Side-chain swaps in an antibody Fv designed against the sporulation regulator SpoIIID

Target, bacterial SpoIIID: MHDYIKERTIKIGKYIVETRKTVRVIAKEFGVSKSTVHKDLTERLPNINPELANQVKQILDYHKSIRHLRGGEATRKKYKQSTKKEAVNK

Starting Fv: VH: EVQLVQSGAEVKKPGESLKISCKGSGYSDDASTDGWVRQMPGKGLEWMGYIIMLVDLIRYSEKFKVQVTISADKSISTAYLQWSSLKASDTAMYYCARTVYYDDDYITAIVWGQGTLVTVSS VL: DIVMTQTPLSLSVTPGQPASISCRSSQSLVDDGDDTYLHWYLQKPGQSPQLLIYEVSNRASGVPDRFSGSGSGTDFTLKISRVEAEDVGVYYCMQYLQGPQTFGQGTKVEIK

This is the structural model for those sequences.
Amino acid sequence: MHDYIKERTIKIGKYIVETRKTVRVIAKEFGVSKSTVHKDLTERLPNINPELANQVKQILDYHKSIRHLRGGEATRKKYKQSTKKEAVNK
Amino acid sequence: EVQLVQSGAEVKKPGESLKISCKGSGYSDDASTDGWVRQMPGKGLEWMGYIIMLVDLIRYSEKFKVQVTISADKSISTAYLQWSSLKASDTAMYYCARTVYYDDDYITAIVWGQGTLVTVSS
Amino acid sequence: DIVMTQTPLSLSVTPGQPASISCRSSQSLVDDGDDTYLHWYLQKPGQSPQLLIYEVSNRASGVPDRFSGSGSGTDFTLKISRVEAEDVGVYYCMQYLQGPQTFGQGTKVEIK
């Protein structure tokens, strides 16, 4: 395993534990495919850090259990989109 | 409301170092991706790389990988772009952009800084 | 890196007339879950870029409905149904399927 894929895997694992965001959102934020994120979390992470992988598994199982609903709403409503009118002219 | 405020314009000589900053203000505790974009005079936008501050993950475009250093200080919601030795070809406008993605039907939030003009004159 | 190619690079339009901008990617921007990772930005003269369209066809907050995005796979189109003076600037498509993201070359839109 490349050192860099190992680093990414651990950091995605820590990120999902902290934020509880879905794989879909994390893929967009990290700039990788959903299948890459899923593989990092379910296949790679258990071999690198089993304790972190167990925490991640609980979150993934939760997301799976509520898939038919609107997903992970825990902190989403805190976020607001802002349309910047002008930032350049300060 | 979240704003990104960049450090002021810089006039430098070739070979000098420089570190410019991009600070989030307002409601800034959100997990986000902070990117840097270069625009050379009269040219288009070039994505240089990004940082995910929460986990200190940094990725560079291959073109910029060895030319600049991206870093952050999460405690003050600030991302940095740094050169160890400036060249005249580094003369450009540099923007930062902070992106947050939401689940469901909620829209993507993206905020741009005002830009930092860097002029490197021989 | 995924290469994004825009056509035309420059467009001169009579006010009130439509405009259409093409963007082509070097590979599919579709993820496994059918999401398509393509944004459009507008940079007005002297301003920072602003998000116009996200995920192919969704207008950002405050963007008029005369702007529409479409496309799939590798081929995408931004349309302005009736160009107004305030629409002048450079339009960029951007992919974010793979980080780091990449922009198209830009399409400069001017009023004739």

Binder residues carry the prefix HC (heavy chain) or LC (light chain), and unprefixed residues belong to the target. Numbering is sequential along each chain and follows no antibody scheme. All structures were predicted, and the binding outcomes were computed from them rather than measured.

The site had two chemically distinct parts. HC Ile52, HC Leu54, HC Val55 and HC Leu57 of CDR-H2 covered a helical patch formed by Tyr15, Phe30, Lys11, Lys14 and Glu18. Acidic light-chain residues faced the basic Arg24, Lys28 and Lys34. CDR-H3 lay against Thr22, Val25, Lys28 and Glu29. Each trial was compared with the best design up to that point, called the parent sequence.

Trial 1, HC p.Thr33Tyr, was flagged for a possible large loss of affinity. The CDR-H1 threonine had hydrogen-bonded to the backbone of Glu29, and the variant could not be placed reliably on the target. A position so close to the target's main chain probably lacked room for an aromatic ring.

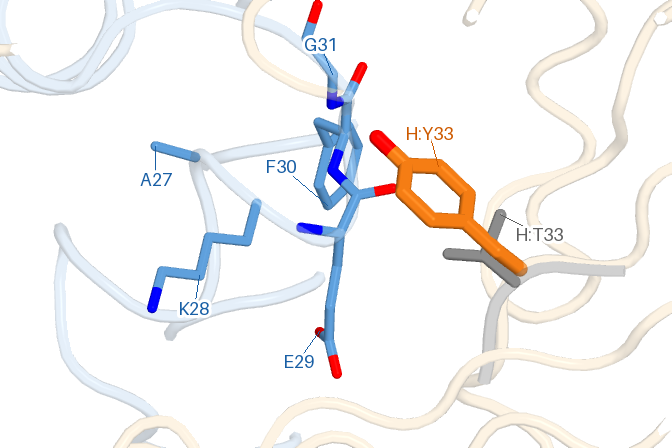
HC p.Thr33Tyr overlaid on the earlier pose, with the old side chain gray, the new one orange and target residues Ala27 to Gly31 blue. Throughout, dashed lines are the polar contacts of just the one model drawn; some don't hold up in repeat predictions, and the text doesn't count them.

With HC p.Val55Tyr + HC p.Tyr102Trp + LC p.Asp31Asn in trial 2, affinity was expected to fall sharply. HC Val55 had nestled among Lys11, Lys14, Tyr15 and Phe30, HC Tyr102 had grazed Arg24 and Val25, and LC Asp31 had met Ser33 and Lys34. No dependable complex emerged. Crowding at the valine's site was plausible, but the swaps were not tested separately.

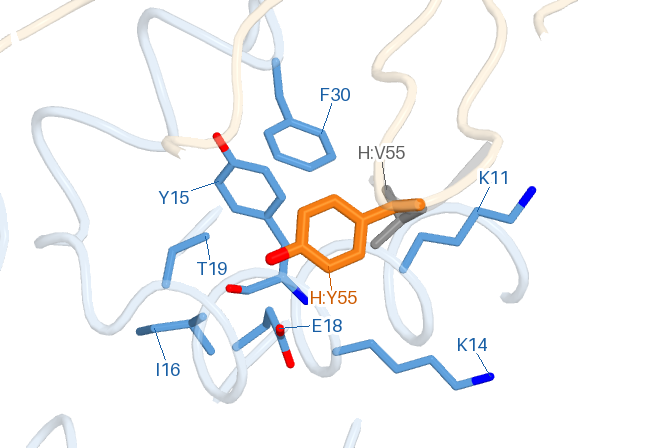
HC p.Val55Tyr overlaid on the earlier pose near Lys11, Lys14, Tyr15 and Phe30.

Applied in trial 3, HC p.Tyr102Ala + LC p.Ser61Gly + LC p.Leu97His was predicted to be highly detrimental to binding. HC Tyr102 had only brushed the target, as had LC Leu97 near Gly31 to Ser33, while LC Ser61 had no consistent partner. The variant's placement was uncertain, and these sparse contacts did not explain so large a loss.

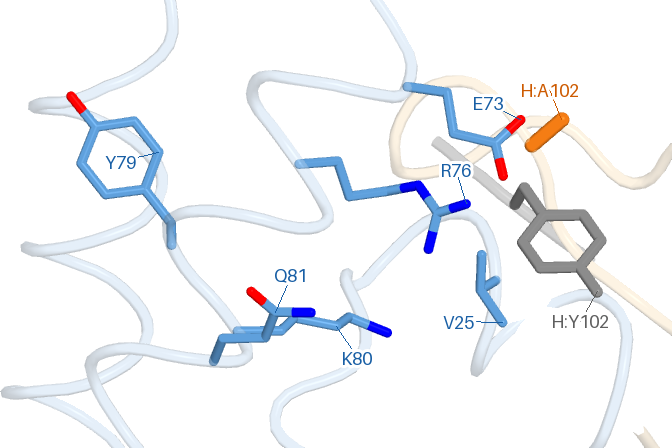
HC p.Tyr102Ala with Val25, Glu73, Arg76 and Tyr79.

Trial 4, HC p.Tyr101Pro, drew a flag for a steep drop in predicted affinity. The CDR-H3 tyrosine had rested against Lys28 and Glu29, and no trustworthy pose was obtained with proline. Proline offers less reach and restricts the backbone, so it may have both removed packing and distorted the loop.

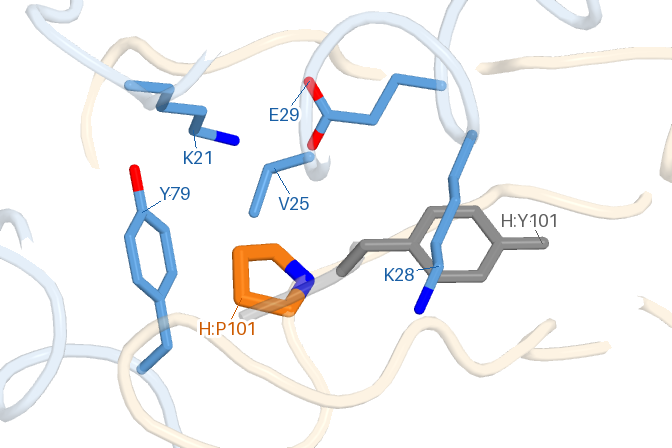
HC p.Tyr101Pro overlaid on the earlier pose near Val25, Lys28 and Glu29.

After HC p.Ala31Gly in trial 5, affinity was expected to stay about level. The CDR-H1 alanine had leaned on Tyr15, whereas glycine only skimmed Tyr15 and Lys21, and LC Asp35 gained contact with Lys28. The methyl group seemed to contribute little overall. The swap was not kept.

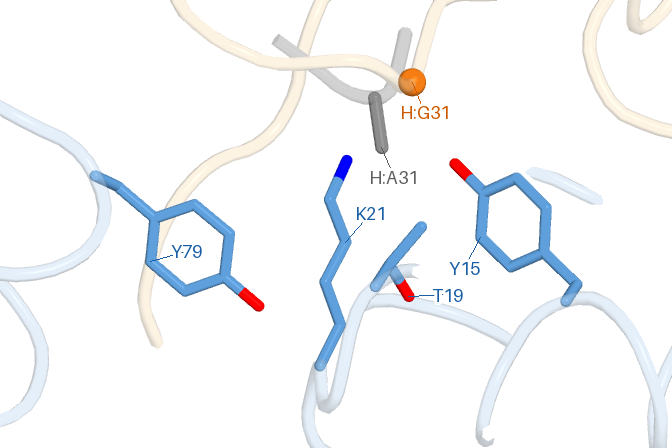
HC p.Ala31Gly with Tyr15, Thr19 and Lys21.

In trial 6, HC p.Tyr101Thr was predicted to be detrimental to binding. Threonine touched Val25 in place of Lys28 and Glu29, the pose moved, and HC Asp103 lost its hydrogen bond to Thr22 and its packing against Thr22 and Val25. A short, branched side chain apparently could not span the same surface, with consequences further along CDR-H3.

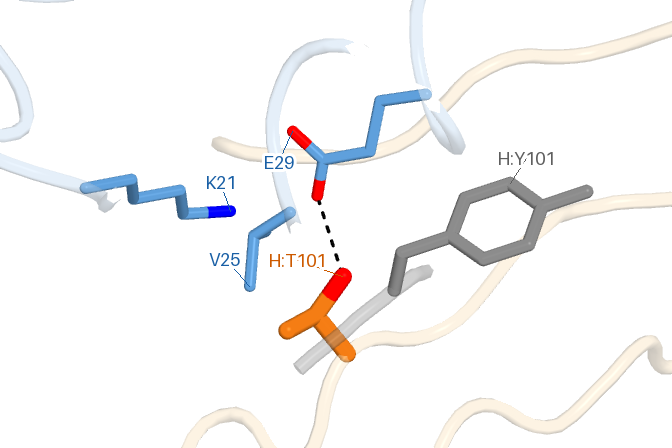
HC p.Tyr101Thr with Lys21, Val25 and Glu29, the earlier binder overlaid on the new pose.

Trial 7, LC p.Tyr96Phe, was flagged for a possible affinity gain. Both rings lay against Lys28 from CDR-L3, although the binder's placement changed. Removing the hydroxyl may have spared the cost of burying a polar group while preserving contact with the lysine's aliphatic stem, but the contacts alone did not show why. This variant became the parent sequence.

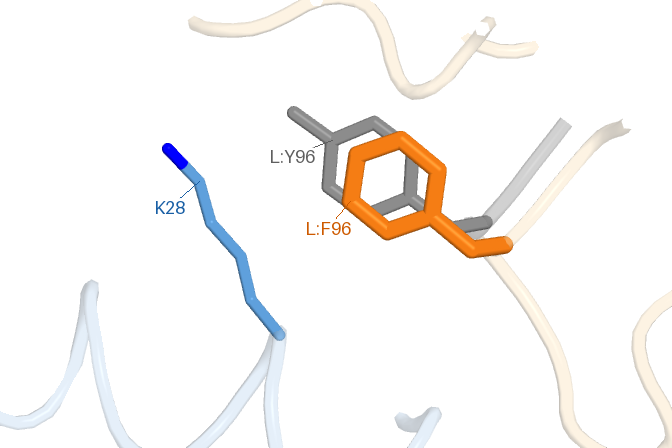
LC p.Tyr96Phe beside Lys28.

With HC p.Ile52Leu + HC p.Asp56Asn + LC p.Gly99Lys in trial 8, affinity was expected to decrease. HC Leu52 still met Tyr15 and Phe30, and HC Asn56 retained a backbone hydrogen bond to Lys11. LC Lys99 rested on Gly31 without the main-chain hydrogen bond that glycine had made. In the altered pose, HC Leu57 lost contact with Glu7, while HC Tyr101 reached Val25 and LC Asp35 formed a salt bridge with Lys34. No single swap could be blamed.

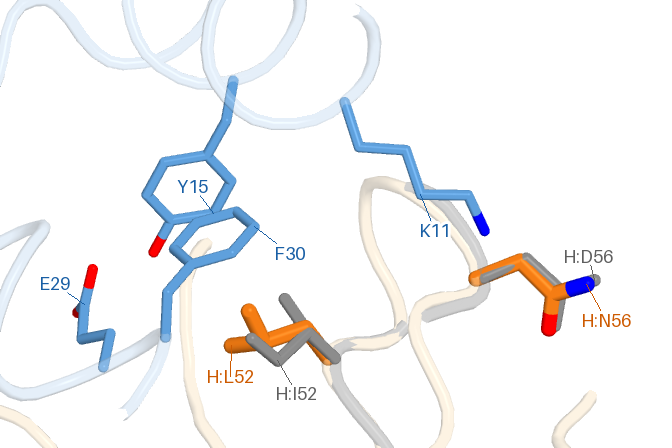
HC p.Ile52Leu + HC p.Asp56Asn with Lys11, Tyr15, Glu29 and Phe30, the earlier binder overlaid on the new pose.

Applied to the updated parent sequence in trial 9, HC p.Thr33Tyr was again predicted to be highly detrimental to binding. The threonine's hydrogen bond to the Glu29 backbone had persisted, and tyrosine once more left the complex unresolved. The repeat supported a local steric limit.

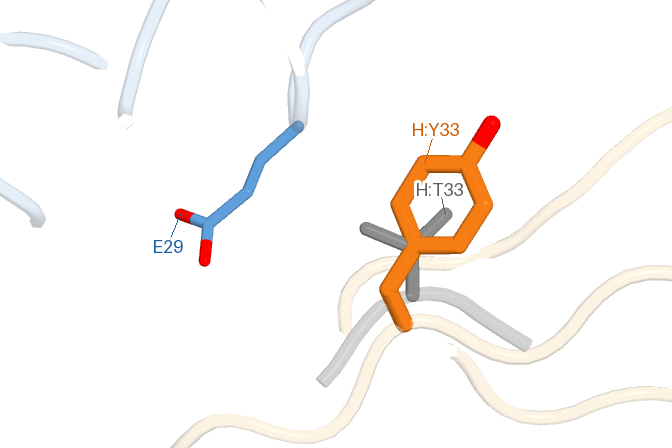
HC p.Thr33Tyr overlaid on the earlier pose beside Glu29.

Trial 10, HC p.Val55Leu + HC p.Tyr106Val + LC p.Phe96Ala, was flagged for a possible major affinity loss. The swaps enlarged the residue beside Tyr15 and Phe30, removed a CDR-H3 tyrosine that had contacted and hydrogen-bonded to Arg24, and took away the ring against Lys28. No reliable binding mode resulted, and any of these changes could have contributed.

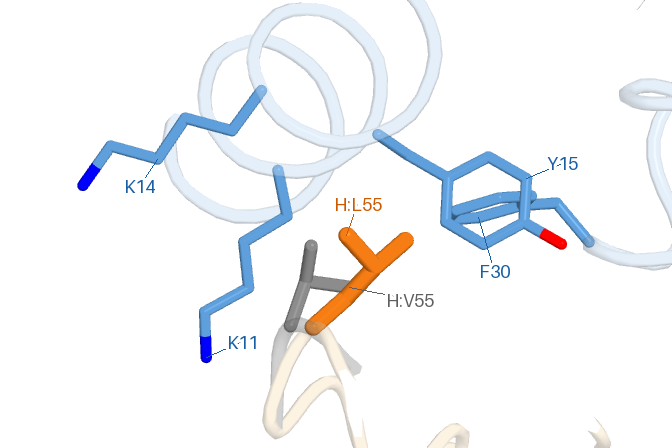
HC p.Val55Leu overlaid on the earlier pose near Lys11, Lys14, Tyr15 and Phe30.

Following HC p.Val55Glu + LC p.Asp31His + LC p.Glu55Tyr in trial 11, affinity was expected to drop steeply. A charge replaced the valine on the aromatic patch, and the light chain lost both the aspartate near Lys34 and the glutamate paired with Lys28. The variant could not be positioned with confidence. Burial of a carboxylate and weaker charge complementarity were both plausible causes.

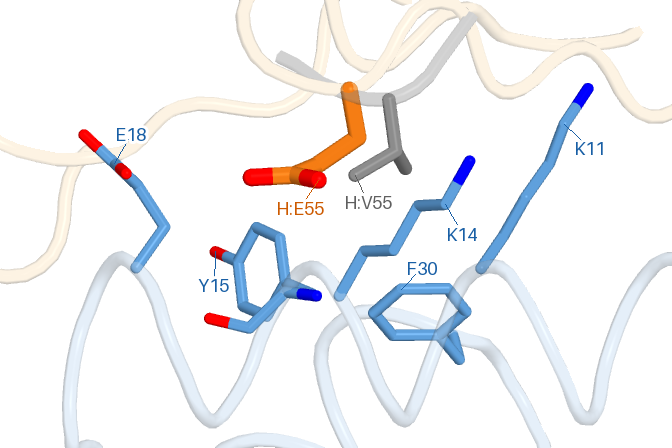
HC p.Val55Glu overlaid on the earlier pose near Lys11, Lys14, Tyr15, Glu18 and Phe30.

In trial 12, HC p.Leu57Phe was predicted to be beneficial for binding. Leucine had contacted Glu7, Lys11 and Phe30. Phenylalanine kept the latter two and exchanged Glu7 for Tyr4 and Arg8. The broader ring probably covered more of the aromatic groups and long aliphatic stems at this edge of the patch. The swap joined LC p.Tyr96Phe in the parent sequence.

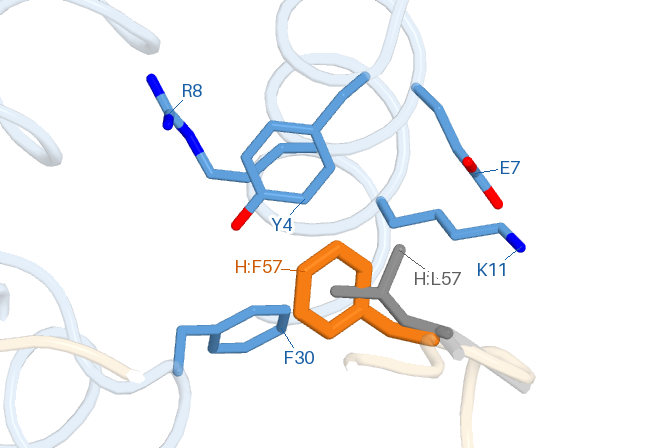
HC p.Leu57Phe with Tyr4, Glu7, Arg8, Lys11 and Phe30.

Trial 13, HC p.Met53Pro + LC p.Gly99Ile + LC p.Gln101His, drew a flag for a possible affinity gain. None of the new residues held a consistent target contact, and the main-chain bond from LC Gly99 to Gly31 disappeared. The binder settled differently, however, and HC Tyr50 gained hydrogen bonds to the backbones of Glu29 and Gly31. The benefit was therefore probably indirect, perhaps through loop shape, and could not be assigned to one swap. All three were carried forward.

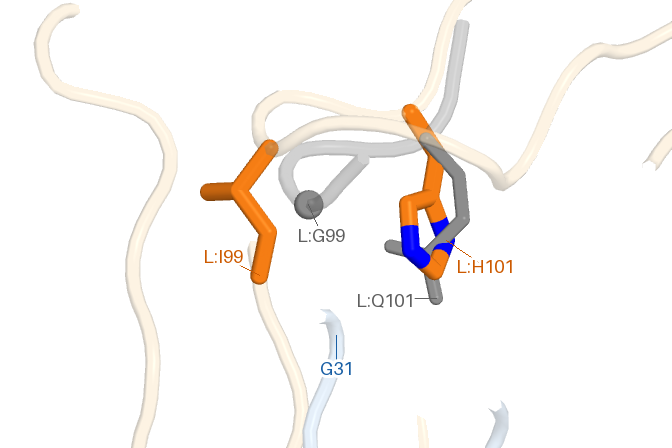
LC p.Gly99Ile + LC p.Gln101His with Gly31, the earlier binder overlaid on the new pose.

With LC p.Ser61Gly in trial 14, affinity was expected to stay put. The CDR-L2 serine had made no lasting contact, and the glycine backbone formed a hydrogen bond to Ser82, outside the main site. The swap was not retained. Its neutrality here suggested that the other swaps drove the loss in trial 3, although the parent sequence differed.

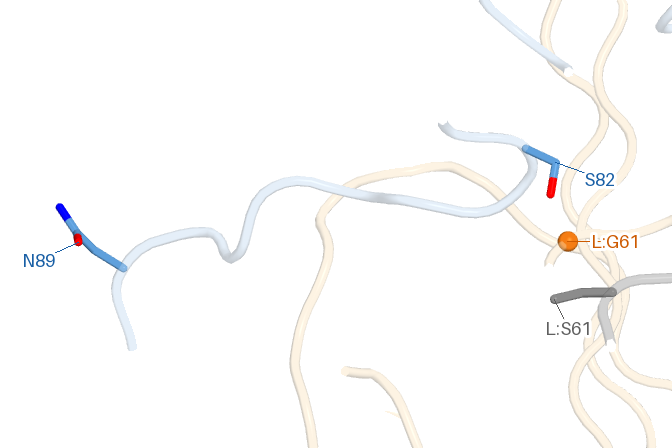
LC p.Ser61Gly with Ser82 and Asn89.

Applied in trial 15, HC p.Asp56Pro + HC p.Tyr106Phe + LC p.Phe96Val was predicted to be highly detrimental to binding. HC Pro56 kept the backbone bond to Lys11, but HC Phe106 left Arg24 and only grazed Lys77, and LC Val96 no longer held Lys28. HC Val55 also lost Lys14 and Phe30, and HC Tyr50 lost its bond to Gly31. As in trial 10, removal of the LC Phe96 ring coincided with other swaps, leaving its share unknown.

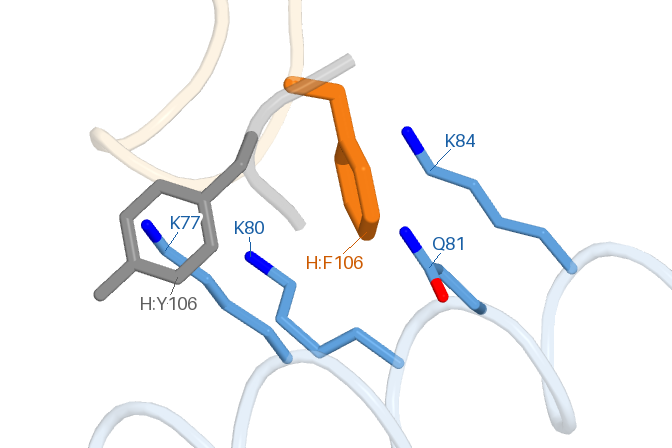
HC p.Tyr106Phe with Lys77, Lys80, Gln81 and Lys84, the earlier binder overlaid on the new pose.

Trial 16, LC p.Asp31Ser, was flagged as making little difference to predicted affinity. The CDR-L1 aspartate had contacted Ser33 and hydrogen-bonded to the Lys34 backbone, whereas serine merely brushed Ser33. HC Tyr50 lost its bond to Gly31, but LC Asp32 gained contact with Lys34 and may have compensated. The parent sequence was unchanged.

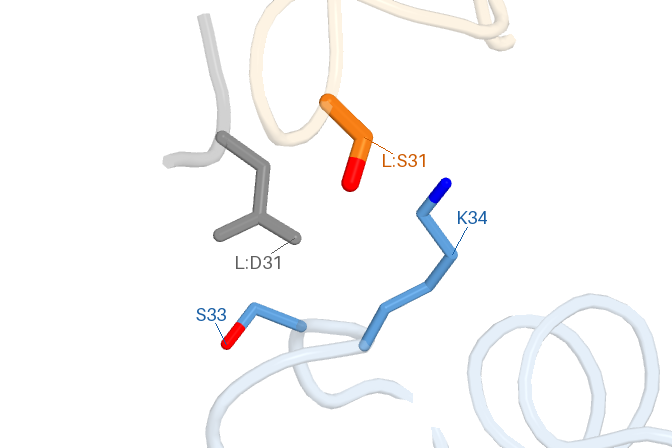
LC p.Asp31Ser with Ser33 and Lys34.

After HC p.Asp30Thr + HC p.Tyr101Met + HC p.Tyr106Gly in trial 17, affinity was expected to remain similar. HC position 30 had no steady partner in either form, and HC Gly106 gave up the contact with Arg24. HC Met101 lost Val25 but kept Lys28 and Glu29, and its backbone hydrogen-bonded to Lys21. Methionine may have supplied the reach that proline and threonine lacked. These swaps were not adopted.

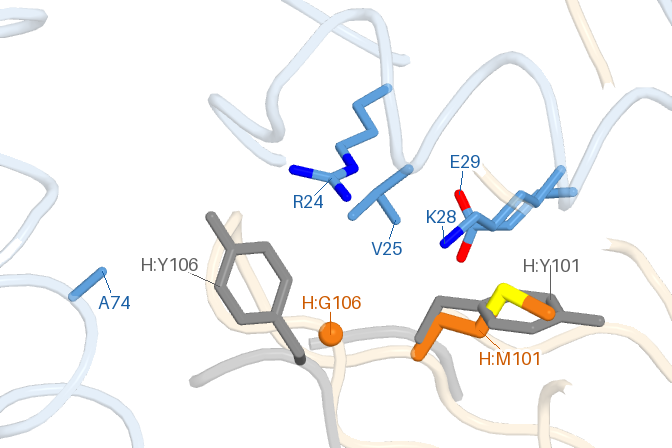
HC p.Tyr101Met + HC p.Tyr106Gly with Arg24, Val25, Lys28 and Glu29.

The best design overall came from trial 13 and carried HC p.Met53Pro + HC p.Leu57Phe + LC p.Tyr96Phe + LC p.Gly99Ile + LC p.Gln101His. It was predicted to bind far better than the starting Fv, and its interface was modelled with confidence.

Final Fv: VH: EVQLVQSGAEVKKPGESLKISCKGSGYSDDASTDGWVRQMPGKGLEWMGYIIPLVDFIRYSEKFKVQVTISADKSISTAYLQWSSLKASDTAMYYCARTVYYDDDYITAIVWGQGTLVTVSS VL: DIVMTQTPLSLSVTPGQPASISCRSSQSLVDDGDDTYLHWYLQKPGQSPQLLIYEVSNRASGVPDRFSGSGSGTDFTLKISRVEAEDVGVYYCMQFLQIPHTFGQGTKVEIK

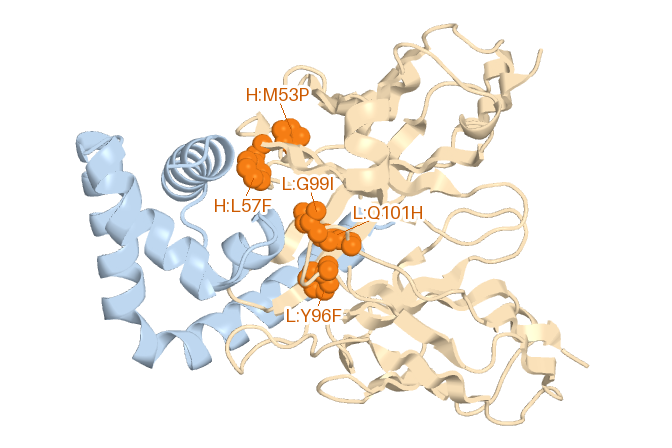
The whole final complex, with the target pale blue, the binder pale orange and the side chains that differ from the start as orange spheres.

Taken together, the predictions favored a hydrophobic CDR-H2 over Tyr15 and Phe30, built from HC Ile52, HC Leu54, a compact HC Val55 and an aromatic HC Phe57. Beside it, HC Tyr50 and HC Arg59 supplied hydrogen bonds to the target backbone within Glu29 to Gly31. They favored a long side chain at HC position 101 across Lys28 and Glu29, with HC Asp103 bonded to Thr22. Lys28 was best served by phenylalanine at LC position 96, and the acidic LC Asp34, LC Asp35 and LC Glu55 together complemented Arg24, Lys28 and Lys34. Position 31 in either binder chain tolerated a smaller residue.

The predictions disfavored tyrosine at HC position 33 and proline or threonine at HC position 101. Replacing HC Val55, HC Asp56, HC Tyr102 or LC Glu55, or shrinking LC Phe96, also accompanied predicted losses, but only in combined swaps, so the case for avoiding each of those changes was less certain.